Student: How does a binder grip a site where exposed backbone and hydrophobic side chains lie among charged loops? That is the problem posed by this DUF4280 domain-containing protein from Paenibacillus.

The target sequence, possibly one domain of the protein, is: MLPILLRALVLGVLGEEYSYVVRGATLQCSQGTDPGVLNAMYSHGIYIKDKPVLNVADAIPGAHISKEYAFGLCERKYGLPCKPEIAFGTKWTQGKENVLIEGEHALLSKSTLICSCPGGGGIISILDDGQDS

The starting minibinder, 82 residues long, is: GDDDDVIELPRYSRPGVTATIEDAGRVTDSTPDLTLRFESRGEPPEPRFPISPRYEAEVTRTFDPATRTWTTTVNIRRRPPQ

The two are predicted to dock like this:
């Protein structure tokens, strides 16, 4: 039936929906017990609802992600406090491919970041983009 | 090349200029269009992007005398494939 085929074509063209991520976003680690918060001291100069939009380089412990208790306790550290170990130069993946903010891809709700914890890794993802907080 | 398919968002270091992404809550891989809104008390300079030939931009400027503010809207659209 043409309406069903047309609907399927439109959904395929639109693809999966996601959103830009701003300061104050809620983070989750696959190995953590609690959600975390994505922080930034400085703005890149682009805003959504008065909150600065972030980019894929905003992945630095102590600046964007807390150094201690970032995600509560960590299963990779046998239940000890979570201290994310993010390798130098690591960025979020799956940013907006065609939009650059200060030379880096804009951060998206689908973006992920690898934590290099002993005993394997954790995957940091975005639970809430922060736009409505 | 691959550099042809990017939009570098501008930075204004000038005080009193605010840049906002409009309609930013729902994006997809197949919808590359982007609308920026700039608000300022003085007329901002023409936005200068390193816009590739794959994109076109429509710039609209309006002045609201009641609030004494300029609004500059930049609507960036990807050109259809040749």
């Amino acid at each position: 039936m043409l309406p069903i085929l047309l609907r399927a074509l439109v959904l395929g063209v639109l693809g999966e929906e996601y959103s830009y991520v701003v300061r104050g976003a809620t983070l989750q680690c696959s190995q953590g017990t609690d959600p975390g918060v994505l922080n930034a001291m400085y703005s890149h100069g682009i805003y959504i609802k008065d909150k600065p939009v972030l980019n894929v380089a905003d992945a630095i412990p102590g600046a964007h992600i807390s150094k201690e208790y970032a995600f509560g306790l960590c299963e990779r550290k046998y239940g000890l406090p979570c201290k994310p170990e993010i390798a130098f130069g690591t960025k979020w993946t799956q940013g907006k491919e065609n939009v650059l903010i200060e030379g880096e891809h804009a951060l998206l709700s689908k973006s992920t970041l690898i934590c290099s914890c002993p005993g394997g890794g954790g995957i940091i993802s975005i639970l809430d983009d922060g736009q409505d907080s | 090349g691959d550099d042809d398919d990017v939009i570098e968002l501008p930075r204004y270091s000038r005080p009193g200029v605010t840049a906002t992404i409009e309609d930013a809550g729902r994006v997809t891989d197949s919808t590359p269009d982007l609308t920026l809104r700039f608000e300022s008390r003085g007329e901002p300079p023409e936005p200068r992007f390193p816009i590739s030939p794959r994109y076109e931009a429509e710039v609209t400027r309006t002045f609201d005398p009641a609030t004494r503010t300029w609004t500059t809207t930049v609507n960036i659209r990807r050109r259809p494939p040749q």

Tutor: It has to replace the hydrogen bonds that polar groups make with water, while fitting the nonpolar surface and respecting nearby charges. Every structure and outcome here is computed, and none is measured.

Student: Does changing the binder from T to S at position 28 make association less stable?

Tutor: No, predicted association becomes more stable, and this mutant is now the running best. In its binder loop, T28 rests against target E17 and makes a backbone hydrogen bond to target K96. Serine, a methyl group smaller, only grazes target E16 and K96, but the backbone of binder A24 gains a hydrogen bond to target Q131. The loop may settle better as a whole.

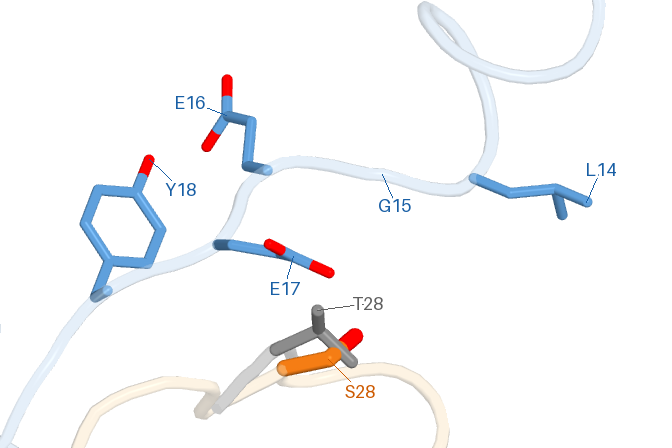
T to S at position 28, with the old side chain gray, the new one orange, and target residues including E16, E17 and Y18 blue. In every panel, a dashed line is a polar contact in that particular model; the text goes by what most predictions agree on, which may be fewer bonds.

Student: Is the mutant with I to M at position 7, E to K at position 8 and I to F at position 21 worse at binding than the running best?

Tutor: Yes, it is predicted to be far worse, with no reliable bound arrangement. Beforehand, binder I7 pairs its strand backbone with target N98 and L100, binder E8 hydrogen-bonds to target G103, and binder I21 nestles against target Y20, I46 and I48. A rigid ring may fit that patch poorly, but any of the substitutions could be responsible.

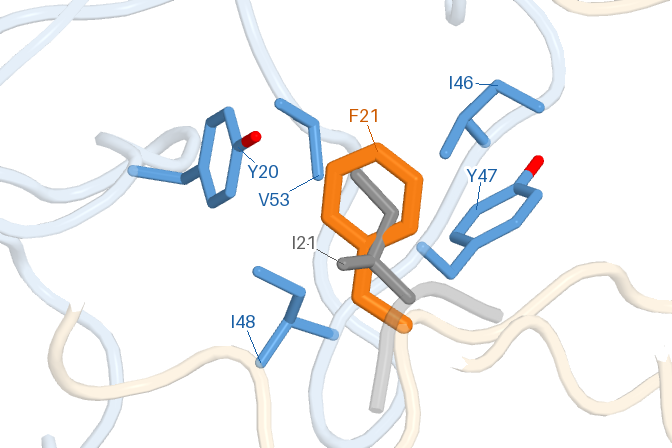
I to F at position 21, beside target Y20, I46 and I48.

Student: What's the effect on binding of G to P at position 25, S to T at position 28 and D to E at position 29?

Tutor: Strongly negative, as modelled. Binder E29 keeps the salt bridge to target K110, and both it and binder T28 make backbone hydrogen bonds to target Y18. However, its negative charge comes close to target E97, and binder A24 loses its bond to target Q131. Repulsion and a loop stiffened by proline are both plausible costs.

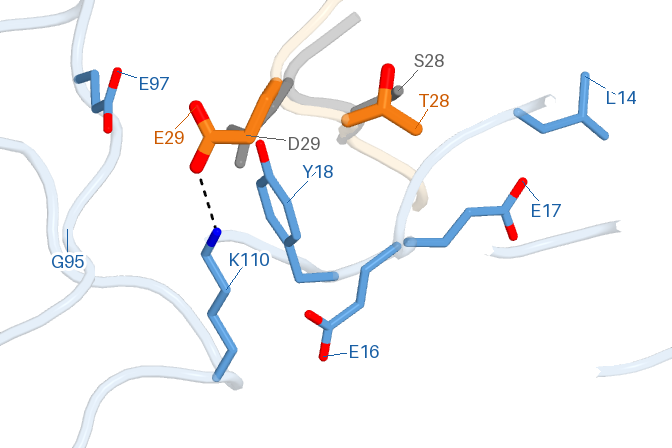
D to E at position 29 and S to T at position 28, with target Y18, E97 and K110.

Student: Does E to D at position 8 make association less stable?

Tutor: No, computed stability is about the same, so the running best keeps E8. The shorter acid gives up a hydrogen bond to the backbone of target G103 and leans on target L100. Binder L9 gains backbone pairing with target E102 but loses contact with target I101, and binder R11 loses its salt bridge to target E102. These exchanges seem to cancel.

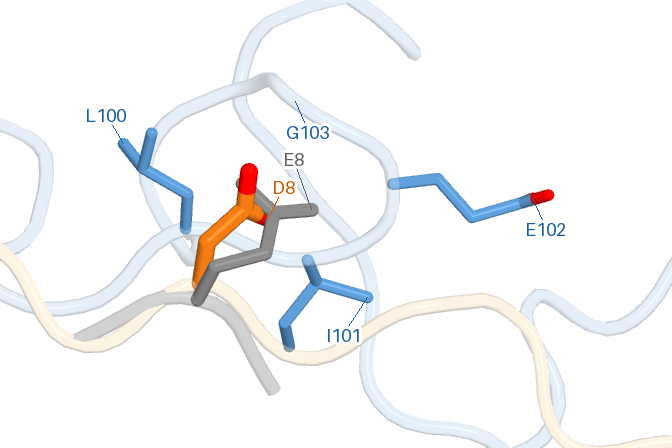
E to D at position 8, alongside target L100 through G103.

Student: Is the mutant with L to W at position 9 and T to M at position 20 worse at binding?

Tutor: Yes, far worse in the prediction, which finds no convincing complex. Both are strand positions. Binder L9 fits against target I46, V99 and I101, whereas binder T20 hardly reaches the target. Crowding by tryptophan is a reasonable suspicion, though its effect isn't isolated.

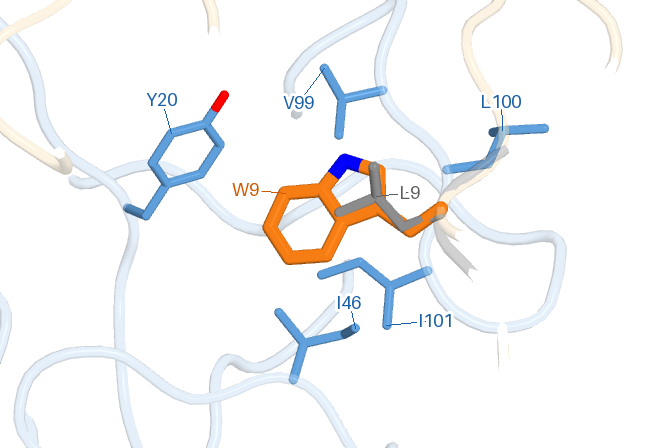
L to W at position 9, with target I46, V99 and I101.

Student: What's the effect of G to L at position 25 with V to Y at position 27?

Tutor: Sharply negative by prediction, and the binder's placement becomes uncertain. Binder V27 pairs its backbone with target Y18 and sits among target Y18, S19, Y20 and K96, while binder G25 just skims the surface. This loop may lack room for the added bulk.

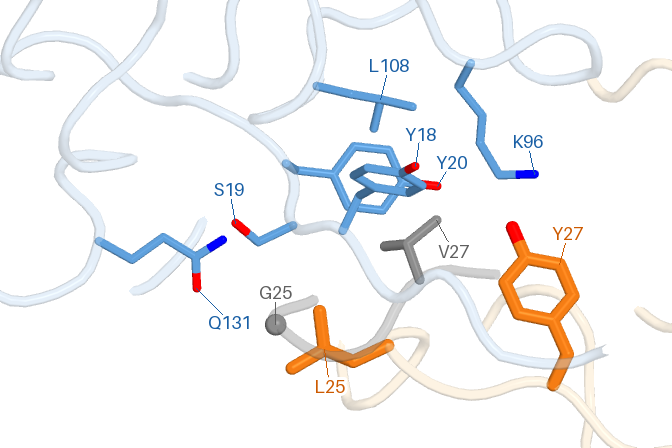
V to Y at position 27 and G to L at position 25, overlaid on the earlier design's pose, with target Y18, Y20 and K96.

Student: Does G to M at position 25 alone make association less stable?

Tutor: Yes, modelled association becomes less stable. Methionine still brushes target Y18 and S19, losing only glycine's faint contact with target Q131. The contacts explain little; perhaps the loop benefits from glycine's backbone freedom.

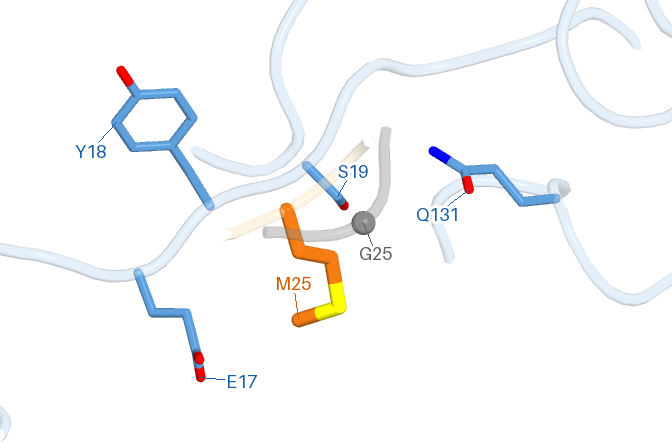
G to M at position 25, near target Y18, S19 and Q131.

Student: Is binding worse with E to L at position 22, G to P at position 25 and S to T at position 28?

Tutor: Yes, it is expected to be far worse. Binder position 22 has no lasting target contact either way, and binder T28 meets target E17 again. Meanwhile, binder I21 loses its packing against target Y20, and binder A24 its bond to target Q131. Both mutants carrying P25 lose that bond, suggesting, without proving, that proline distorts the loop.

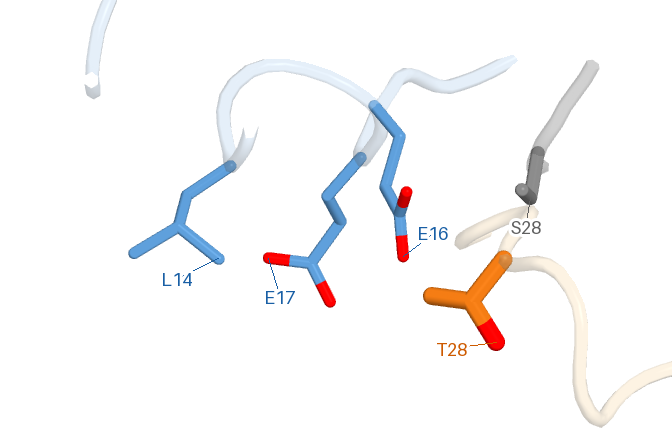
S to T at position 28, with target L14, E16 and E17.

Student: What's the effect of E to D at position 8, S to T at position 28 and E to R at position 43?

Tutor: Neutral, as predicted, so none is carried forward. Binder L9 again trades contact with target I101 for backbone pairing with target E102. Binder T28 engages target E17 and Y18, and binder Y12 and L34 gain packing against target I46 and V99, respectively. Binder R43 has no persistent target partner. Added contacts need not bring a net gain.

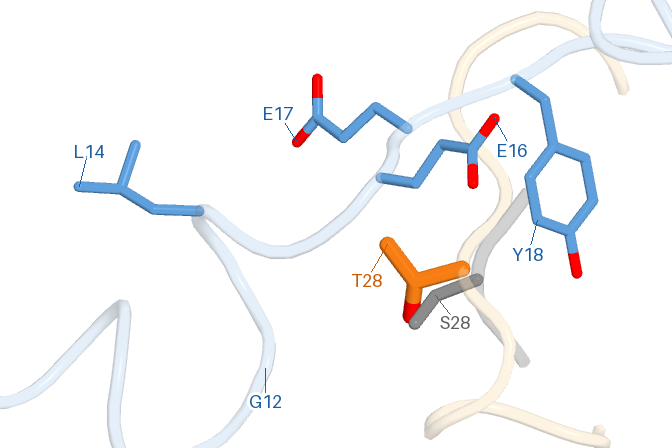
S to T at position 28, beside target E16, E17 and Y18.

Student: Does I to T at position 21 make association less stable?

Tutor: Yes, far less stable in the model, with no dependable binding geometry. Binder I21 covers target Y20, I46 and I48 while its strand backbone pairs with target Y47. Threonine is similarly branched but smaller and polar, so this single substitution points to a need for hydrophobic coverage here.

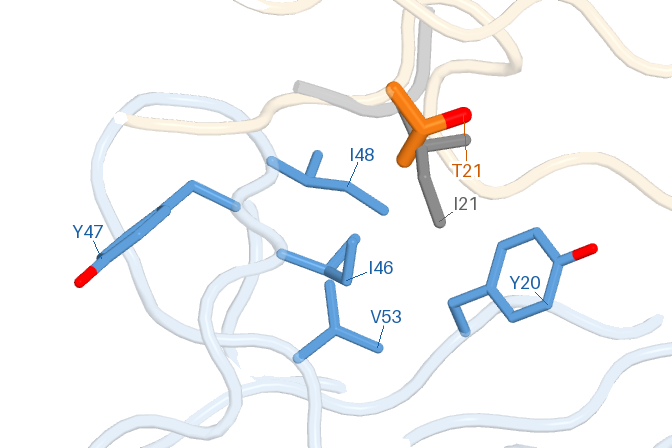
I to T at position 21, with target Y20, I46, Y47 and I48.

Student: Is the mutant with L to D at position 9, A to G at position 19 and L to I at position 34 worse than the running best?

Tutor: Yes, predicted binding is far worse, and no credible complex emerges. Aspartate puts a charge where binder L9 meets nonpolar target residues, and glycine may loosen the strand where binder A19 pairs with target Y47. Binder L34 has only glancing contact beforehand. Their separate costs are unknown.

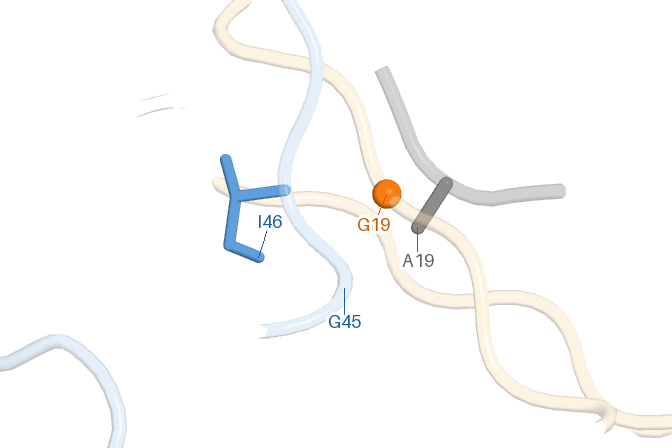
A to G at position 19, near target G45 and I46.

Student: What's the effect of I to L at position 7, T to L at position 20 and I to W at position 21?

Tutor: Very negative, according to a prediction that cannot place the binder reliably. Both binder strands that pair with the target are altered. Tryptophan may overfill the space binder I21 occupies against target Y20, I46 and I48, although, like phenylalanine earlier, it comes with other substitutions.

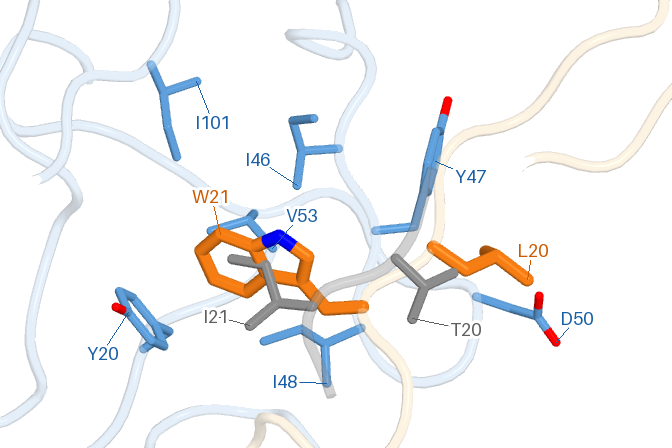
I to W at position 21 and T to L at position 20, with target Y20, I46, Y47 and I48.

Student: Does I to F at position 7 destabilize the association?

Tutor: Yes, greatly, and the computed complex is no longer well defined. Binder I7 holds target N98 and L100 through its backbone, yet the side chain evidently matters. Isoleucine favors a strand conformation, and a bulky ring might disturb that pairing.

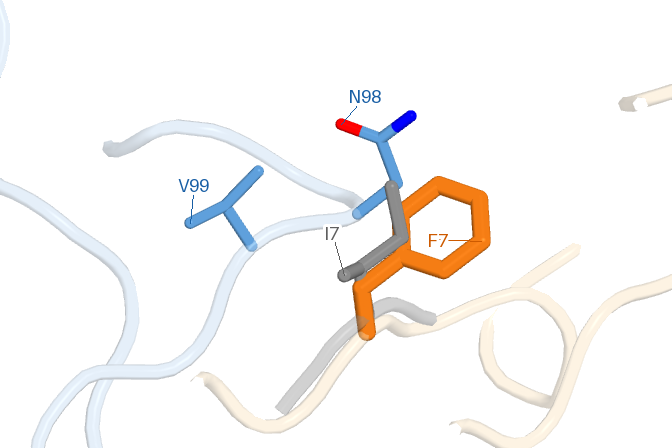
I to F at position 7, next to target N98 and V99.

Student: Is the mutant with D to F at position 5 worse at binding?

Tutor: Yes, far worse by prediction, without a trustworthy bound position. Binder D5 lies in a loop and only brushes target N98, so its contacts don't explain so large a loss.

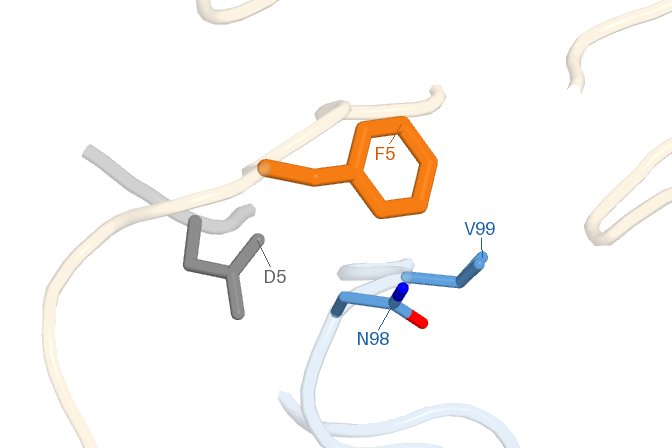
D to F at position 5, with target N98 and V99.

Student: What's the effect of S to T at position 28, P to L at position 32 and I to F at position 76?

Tutor: Negative, as computed. Binder T28 makes a backbone hydrogen bond to target K96, binder L32 lightly touches target N98 and V99, and binder F76 sits on a strand without regular target contact. Binder E8 even gains a hydrogen bond to target E102, so the contacts offer no clear cause.

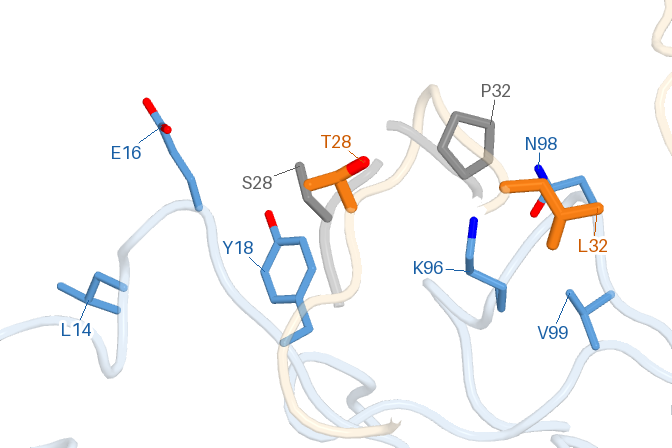
S to T at position 28 and P to L at position 32, with target K96, N98 and V99.

Student: Do V to T at position 6 and R to V at position 48 make association less stable?

Tutor: No, predicted association becomes more stable, and both join S28 in the running best. Binder T6, similar in shape to valine, keeps the packing against target N98 and L100, and binder E8 gains a hydrogen bond to the backbone of target E102. Binder loop position 48 has no sustained target contact before or after. Neither substitution can be credited alone.

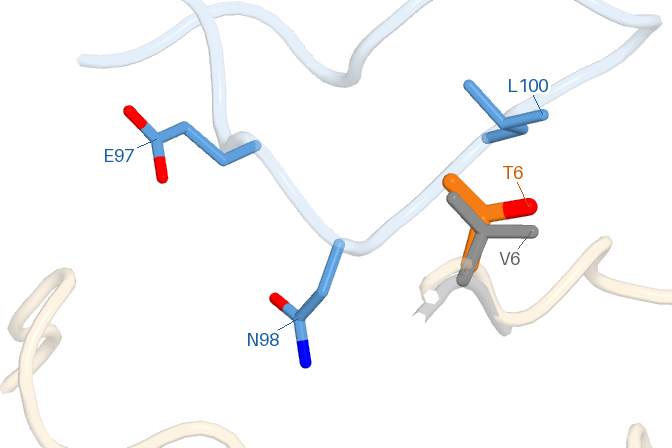
V to T at position 6, beside target E97, N98 and L100.

Student: Is the mutant with T to V at position 6, E to D at position 8 and P to R at position 50 worse than that running best?

Tutor: No, its predicted binding is better, and it becomes the running best. Binder V6 rests on target L100, binder D8 gives up glutamate's hydrogen bonds to target E102 and G103, and binder R50 has no steady target partner. Binder L9 gains backbone pairing with target E102 while losing its packing against target I46, V99 and I101. Binder I7 now meets target V99, and the backbone of binder D29 bonds to target Y18. Extended strand pairing may help, but D8 brings that pairing earlier without a gain, so the accompanying substitutions seem to matter.

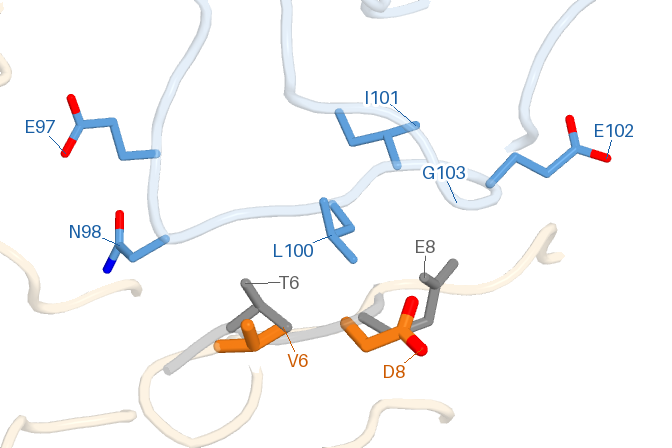
T to V at position 6 and E to D at position 8, with target N98, L100, E102 and G103.

Student: What's the effect of R to Q at position 11, V to S at position 27 and P to K at position 32?

Tutor: Strongly negative in the model, so none is kept. Binder Q11 touches target H44 and E102 but lacks arginine's hydrogen bond to target S43. Binder S27 retains backbone pairing with target Y18 but loses valine's packing against target Y18 and Y20, and binder K32 loses the backbone bond to target N98. Binder A24 also lets go of target Y20. Weaker coverage of the tyrosines is a plausible contributor.

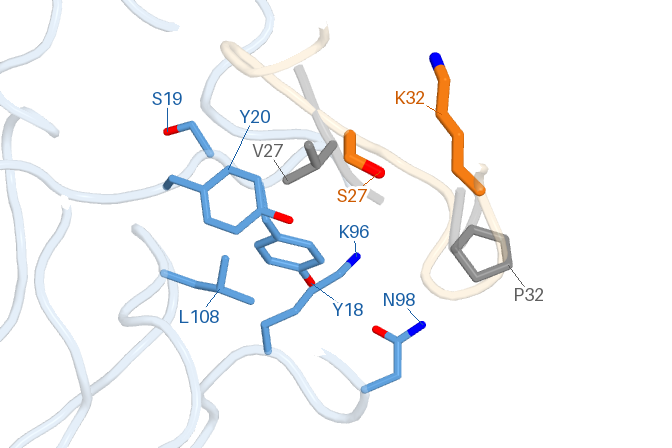
V to S at position 27 and P to K at position 32, with target Y18, Y20 and N98.

Student: Which design is best overall?

Tutor: The one carrying E to D at position 8, T to S at position 28, R to V at position 48 and P to R at position 50. It is predicted to bind far better than the start, with a confidently modelled interface.

Its sequence is: GDDDDVIDLPRYSRPGVTATIEDAGRVSDSTPDLTLRFESRGEPPEPVFRISPRYEAEVTRTFDPATRTWTTTVNIRRRPPQ

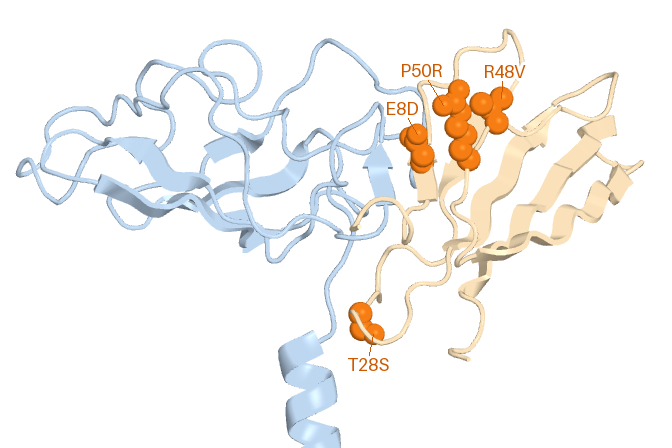
The whole final complex, with the target pale blue, the binder pale orange, and side chains that differ from the start as orange spheres.

Student: So what does this target want from a binder?

Tutor: The predictions favor backbone pairing supported by moderately sized hydrophobic side chains. Binder I7 and L9 pair along target N98, L100 and E102; binder A19 and I21 pair with target Y47; and binder A24 and V27 pair with target Y20 and Y18. Single substitutions support isoleucine at binder positions 7 and 21, flexible glycine at 25, serine over threonine at 28, and aspartate over phenylalanine at 5. The case for binder L9 and V27 rests on combined substitutions.

Around that core, the favored design matches charges, with binder R26 bridging to target E17 and binder D29 to target K110. The predictions argue against aromatic bulk at binder position 7, a small polar residue at 21, and replacing glycine at 25. Less certainly, they discourage large rings at 9, 21 and 27, a charge at 9, and a small polar side chain at 27.